# Side-chain replacements in a nanobody against a putative polyketide cyclase

The target is a putative polyketide cyclase: MAGHTENEITIAAPVDLVWDMTNDLERWPELFSEYASCEVLSREANTVTFRLTMHPDENGKVWSWVSERTADREKLVVRARRVETGPFEYMNIVWEYEETPDGTRMHWTQDFAMKPDAPVDDAGMTDIINRNSPIQMALIRDRIEEVSCTTP

The starting nanobody, numbered sequentially along its chain: QVQLQESGGGLVQAGGSLRLSCAASGRTDSIIAMGWFRQAPGKEREFVTAILWRYGYTNYADSVKGRFTISRDNAKNTAYLQMNSLKPEDTAVYYCAGMKTYRRYRAENFDYWGQGTQVTVSS

All structures and binding changes here are computer predictions, not laboratory measurements.

## R54→W + Y57→H

In CDR2, R54 forms salt bridges with target D24 and E26 but lies against the like-charged R27. Binder Y57 rests on target D16 and L17, hydrogen bonding to their backbone and to D20. With both replaced, computed binding goes up, and this variant becomes the running best.

W54 lies on target R27, H57 keeps only the L17 contact, and binder Y102 gains target E30 and L31. Trading charge repulsion for an aromatic face against arginine may outweigh the lost polar bonds, though neither replacement is tested alone.

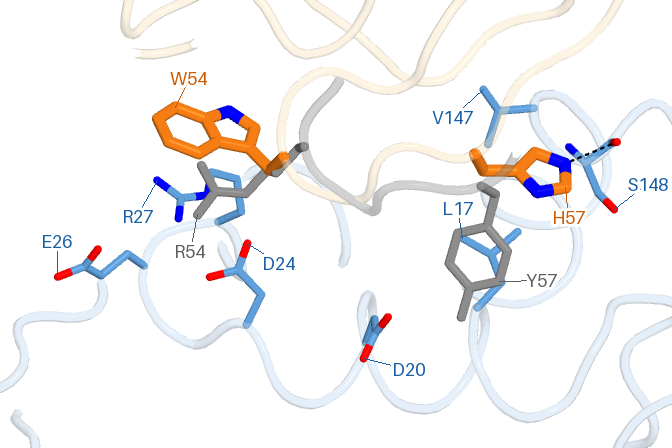
Y57→H and R54→W near target L17, D24 and R27, with old side chains gray, new ones orange and target residues blue. Each close-up shows one of several predicted models, with close polar atoms joined by dashes; the discussion ignores those that don't recur across predictions.

## Y55→L + N59→D + R104→Y

Y55 covers target D20, M21 and D24, hydrogen bonding to D24, while binder N59 grazes target V147 to C149. In CDR3, R104 meets target E146 through packing and a backbone hydrogen bond. Predicted affinity decreases sharply, and no reliable pose emerges. An added carboxylate near this acidic surface could contribute, as could either of the other replacements.

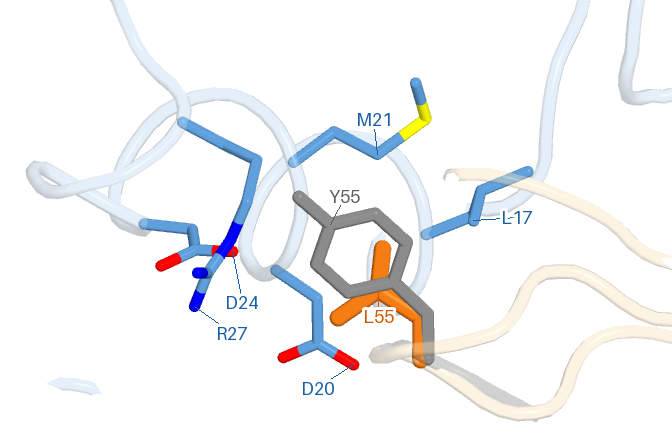
Y55→L, overlaid on the earlier pose, beside target D20, M21 and D24.

## Y55→H + N59→V + Y102→K

Alongside Y55 and the peripheral N59, this variant changes Y102, which nestles among target M21, E30, L31, R143 and V147. The modelled interface deteriorates badly, leaving the nanobody without a clear placement. Lysine probably substitutes poorly for a ring among so many nonpolar atoms.

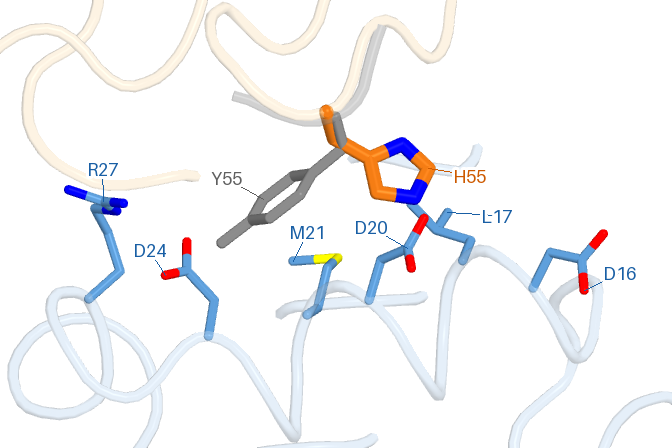
Y55→H, superimposed on the earlier pose, with target D20, M21 and D24.

## N59→T + R104→N

N59 only skims the target's C-terminal stretch, whereas R104 sits against target E146. The pair is expected to hurt greatly, and the binding geometry becomes uncertain. Asparagine may be too short to reproduce arginine's packing, and it lacks the complementary charge.

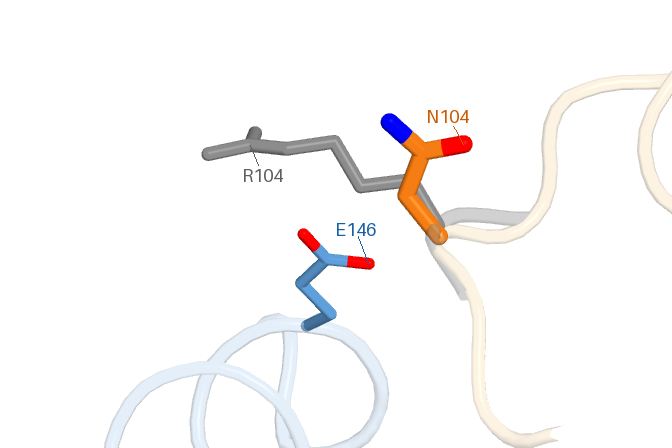
R104→N beside target E146, placed on the earlier pose.

## N59→P + R104→L + Y105→S

The same two positions change together with Y105, which leans on target V147. Computed binding goes down steeply, with no dependable pose. Both CDR3 contacts may suffer, and proline could also distort the strand following the CDR2 turn.

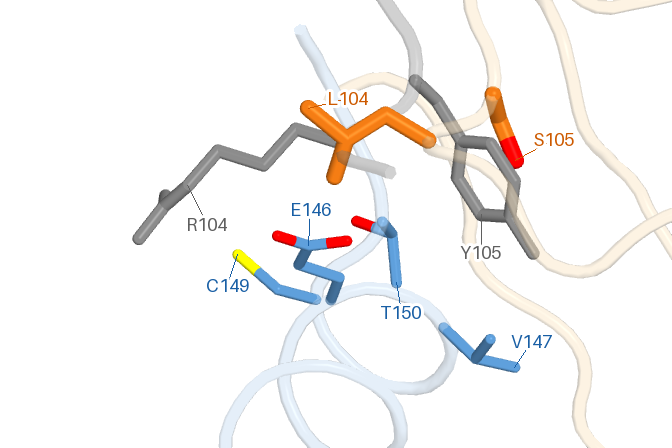
R104→L and Y105→S near target E146, V147 and C149.

## L52→Y + Y55→E + N59→Y

L52 touches target V147, Y55 covers target D20, M21 and D24, and N59 sits at the rim. This variant is inferior by the score, and it docks differently.

Y52 now meets target A123, G124 and D127. E55 contacts target D127 and N130, with a backbone hydrogen bond to the former, and Y59 hydrogen bonds to target D121. The original acidic patch plausibly disfavors glutamate, while tyrosine may crowd position 52.

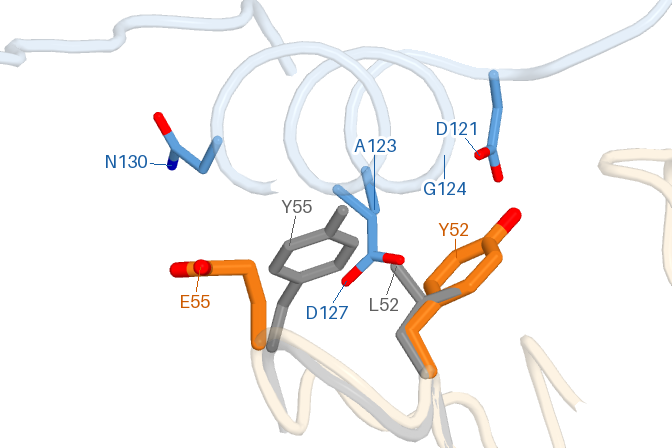
Y55→E and L52→Y near target A123, D127 and N130, with the old binder overlaid on the variant's pose.

## Y102→D + R103→K + R104→M

Y102 reaches from target M21 to V147, R103 brushes target E146 and V147, and R104 engages E146. Predicted affinity decreases greatly, and no convincing complex forms. Aspartate would remove the ring's packing and put negative charge near target E30, a likely part of the cost.

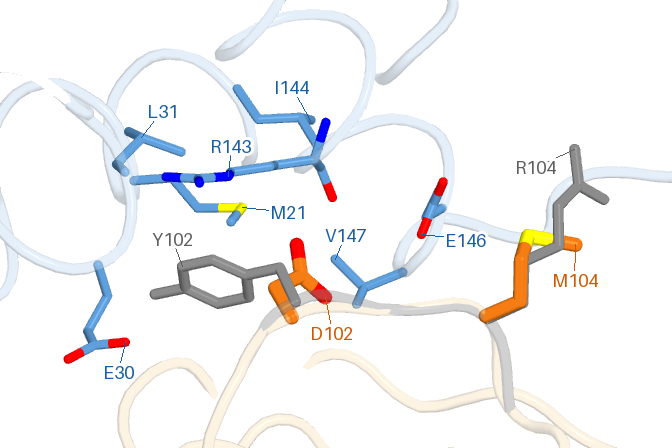
Y102→D and R104→M on the earlier pose, among target M21, E30, R143 and E146.

## W54→R + M99→R

W54 rests on target R27, and binder M99 hardly reaches target V147. Computed binding goes down.

R54 recovers its salt bridges to target D24 and E26, along with its closeness to R27, while R99 stays marginal. Binder R104 and R106 gain target C149 and P152, respectively, but Y102 loses target L31 and R104 loses its backbone hydrogen bond. The salt bridges apparently cannot offset the repulsion and these losses, though M99→R may share the blame.

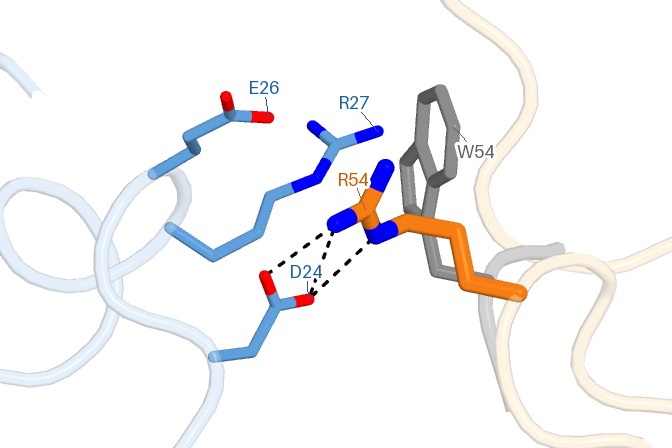
W54→R beside target D24, E26 and R27.

## Y55→N + H57→W + R103→S

Y55 and H57 lie along the target's L17 to D24 stretch, and R103 makes only glancing contact. The result is far inferior by the score, with no trustworthy pose. Asparagine may cover target M21 poorly, or tryptophan may be too bulky beside L17.

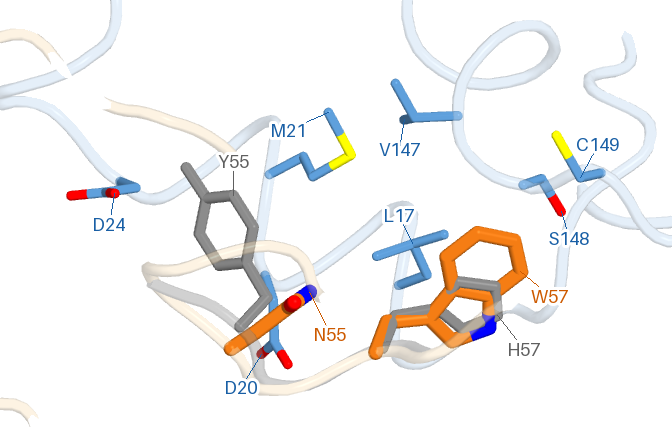
Y55→N and H57→W, overlaid on the earlier pose, near target L17, M21 and D24.

## Y102→N + R103→H + Y105→W

Y102 and Y105 both press on target V147, which R103 only brushes. The modelled interface deteriorates severely and has no settled arrangement. Once again a large loss accompanies a polar, nonaromatic residue at 102, suggesting that its broad packing matters.

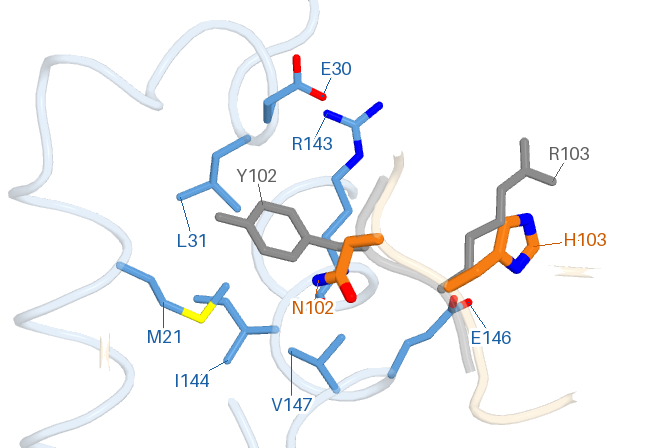
Y102→N and R103→H on the earlier pose, with target M21, L31, E146 and V147.

## T101→S + R103→G + Y105→A

T101 grazes target E30, R103 is similarly peripheral, and Y105 contacts target V147. Trimming all three is expected to hurt substantially, and the pose is unresolved. Lost tyrosine packing and a more flexible CDR3 are both plausible causes.

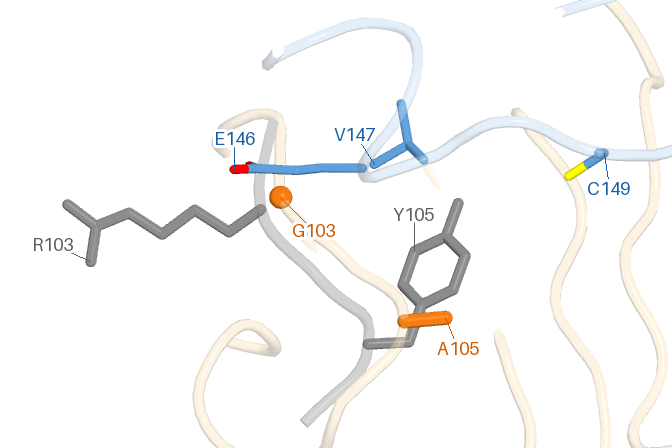
Y105→A and R103→G beside target E146, V147 and C149.

## R103→F + R104→Y

Both arginines neighbor target E146, though only R104 engages it closely. Computed binding goes far down, leaving no credible placement. Every variant replacing R104 so far has fared badly, which points toward that arginine without isolating it.

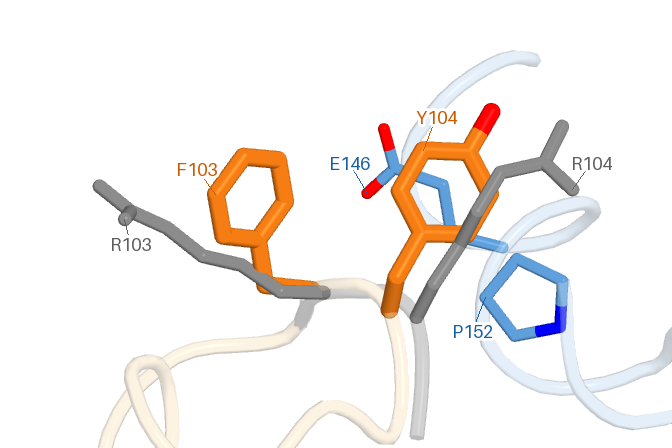
R104→Y and R103→F with target E146 and P152.

## Y55→W + Y105→H

These tyrosines serve separate patches, Y55 at target D20, M21 and D24, and Y105 at target V147. Predicted affinity decreases markedly, and no firm pose remains. Tryptophan may overfill the first site, or histidine may cover the second less well.

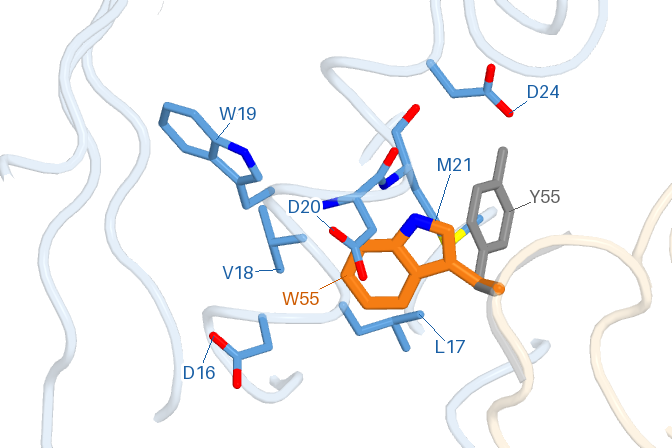
Y55→W, superimposed on the earlier pose, near target L17, D20, M21 and D24.

## D29→Q + Y55→I + R103→E

D29, in CDR1, has no consistent target contact. Y55 lies over target D20 and M21 and hydrogen bonds to D24, while R103 skims target E146 and V147. The modelled interface improves greatly, and all three replacements enter the running best.

I55 retains the tyrosine's packing partners without its hydrogen bond. Binder I32 gains target R27 and E30, and binder L52 gains target M21. Q29 still makes no steady contact, and E103 remains marginal. A compact, beta-branched residue at 55 may let its neighbors settle closer, but the credit belongs to the trio. Leucine fared badly here in other company, so hydrophobicity alone is no guarantee.

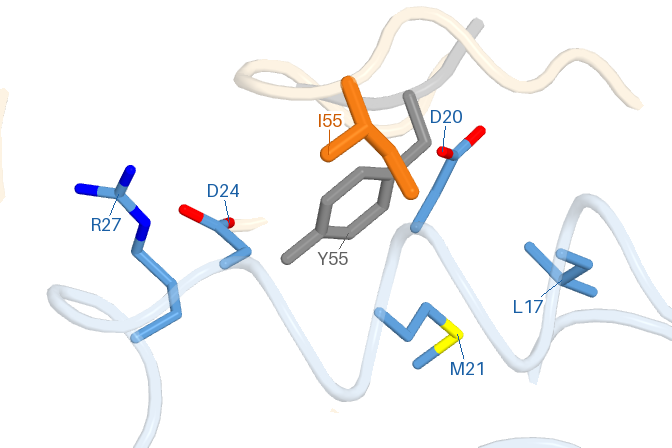
Y55→I beside target D20, M21 and D24.

## I32→K + I55→Y + R104→N

I32 now lies on target R27 and E30, and I55 on target D20, M21 and D24. R104 has both a salt bridge and a backbone hydrogen bond to target E146, and touches C149. This variant is much inferior by the score and cannot be placed reliably. Earlier designs accommodate Y55, so suspicion also falls on the lost salt bridge and on lysine beside target R27.

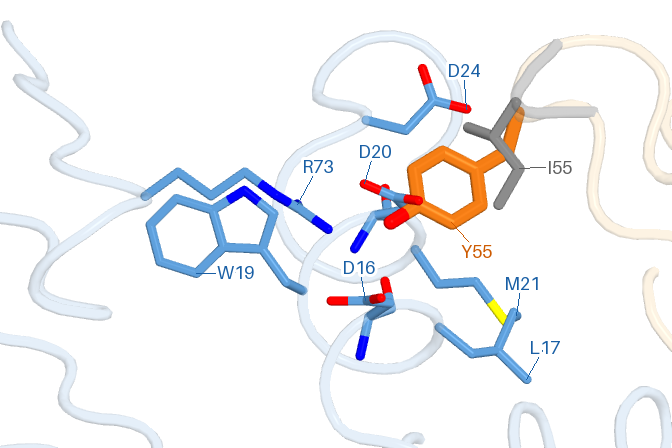
I55→Y on the earlier pose, with target D20, M21 and D24.

## I32→Y + Y102→F

I32 and Y102 share target E30, with Y102 also reaching M21, L31, R143 and V147. Computed binding goes down heavily, without a well-defined complex. Phenylalanine keeps the ring, so the hydroxyl at 102 may matter, or tyrosine may be too large at 32.

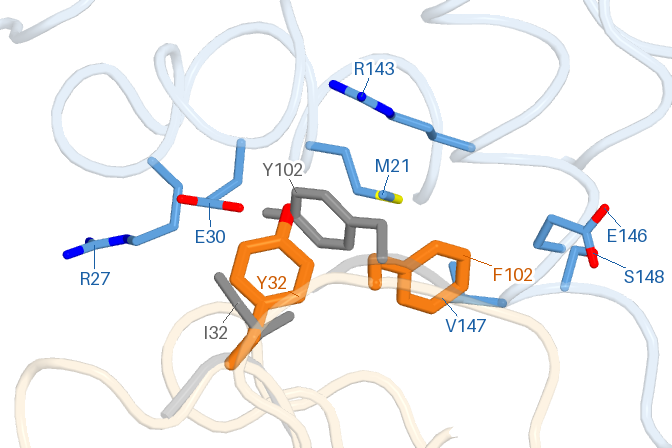
Y102→F and I32→Y, overlaid on the earlier pose, near target M21, R27, E30 and R143.

## W54→Q + Y102→E

W54 covers target R27, and Y102 occupies the patch around target L31 and V147. Removing both rings is expected to hurt severely, and the docking becomes uncertain. Glutamate probably suits this partly nonpolar site beside target E30 no better than aspartate does.

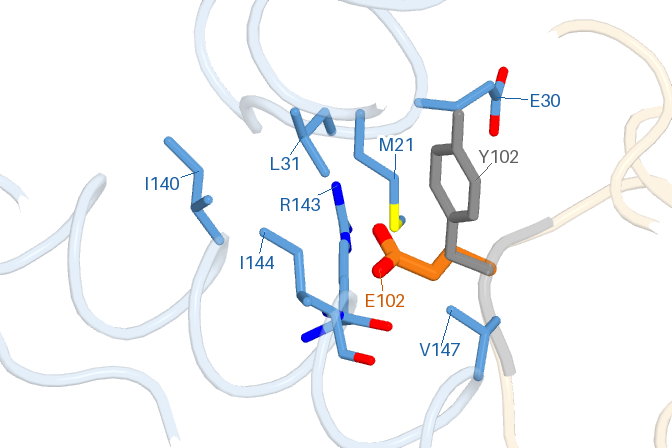
Y102→E on the earlier pose, among target M21, E30, L31 and V147.

## W54→S + H57→Y + E103→R

W54 contacts target R27, H57 contacts target L17, and E103 lies at the edge. Predicted affinity is essentially unchanged, so the running best stays.

S54 hydrogen bonds to target D24, Y57 keeps the L17 contact, and binder Q29 and I31 gain backbone hydrogen bonds to target R27. These bonds may compensate for the missing tryptophan. In this combination, at least, none of W54, H57 and E103 appears essential.

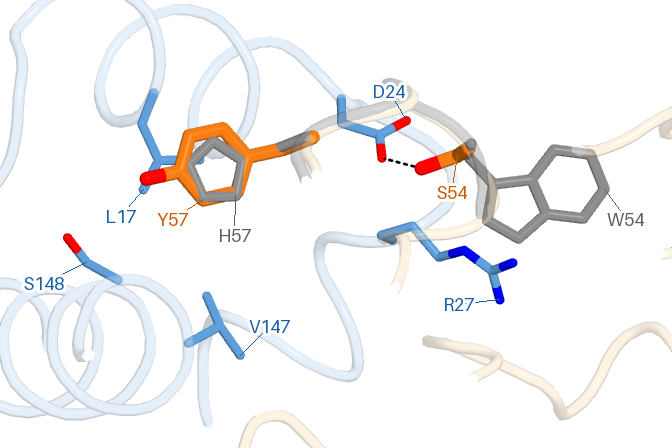
H57→Y and W54→S near target L17, D24 and R27.

## The final design and what the predictions favor

The overall best carries D29→Q + R54→W + Y55→I + Y57→H + R103→E. Its computed binding is far above that of the start, and its interface is modelled with confidence.

Final sequence: QVQLQESGGGLVQAGGSLRLSCAASGRTQSIIAMGWFRQAPGKEREFVTAILWWIGHTNYADSVKGRFTISRDNAKNTAYLQMNSLKPEDTAVYYCAGMKTYERYRAENFDYWGQGTQVTVSS

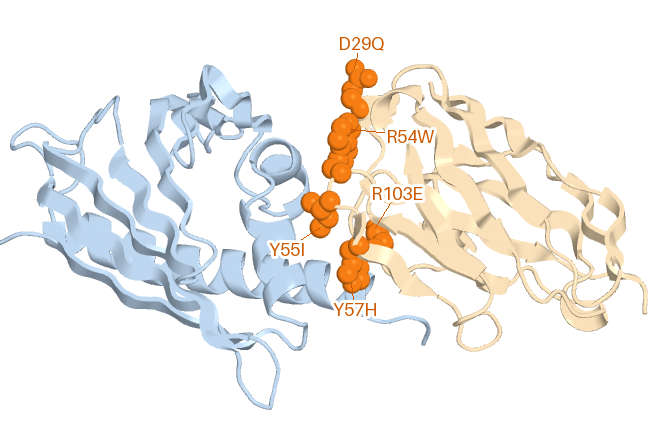
The whole final complex, with the target pale blue, the binder pale orange and side chains that differ from the start as orange spheres.

The predictions favor close packing around target M21 and V147, although every preference is inferred from combined replacements. In CDR3, they favor tyrosine at 102 for its broad contact, arginine at 104 to pair with target E146, and tyrosine at 105 against V147. Compact aliphatic residues suit binder positions 32, 52 and 55, particularly isoleucine at 55.

There is more latitude at the edges. Position 54 accepts tryptophan against target R27 or serine bonding to D24, position 57 accepts histidine or tyrosine against target L17, and position 103 accepts either charge. Binder N59, which ends up hydrogen bonded to the backbone of target S148, is probably worth keeping.

The predictions argue against replacing Y102, R104 or Y105, putting a polar or very bulky residue at 55, and placing positive charge beside target R27, even where nearby acids offer salt bridges.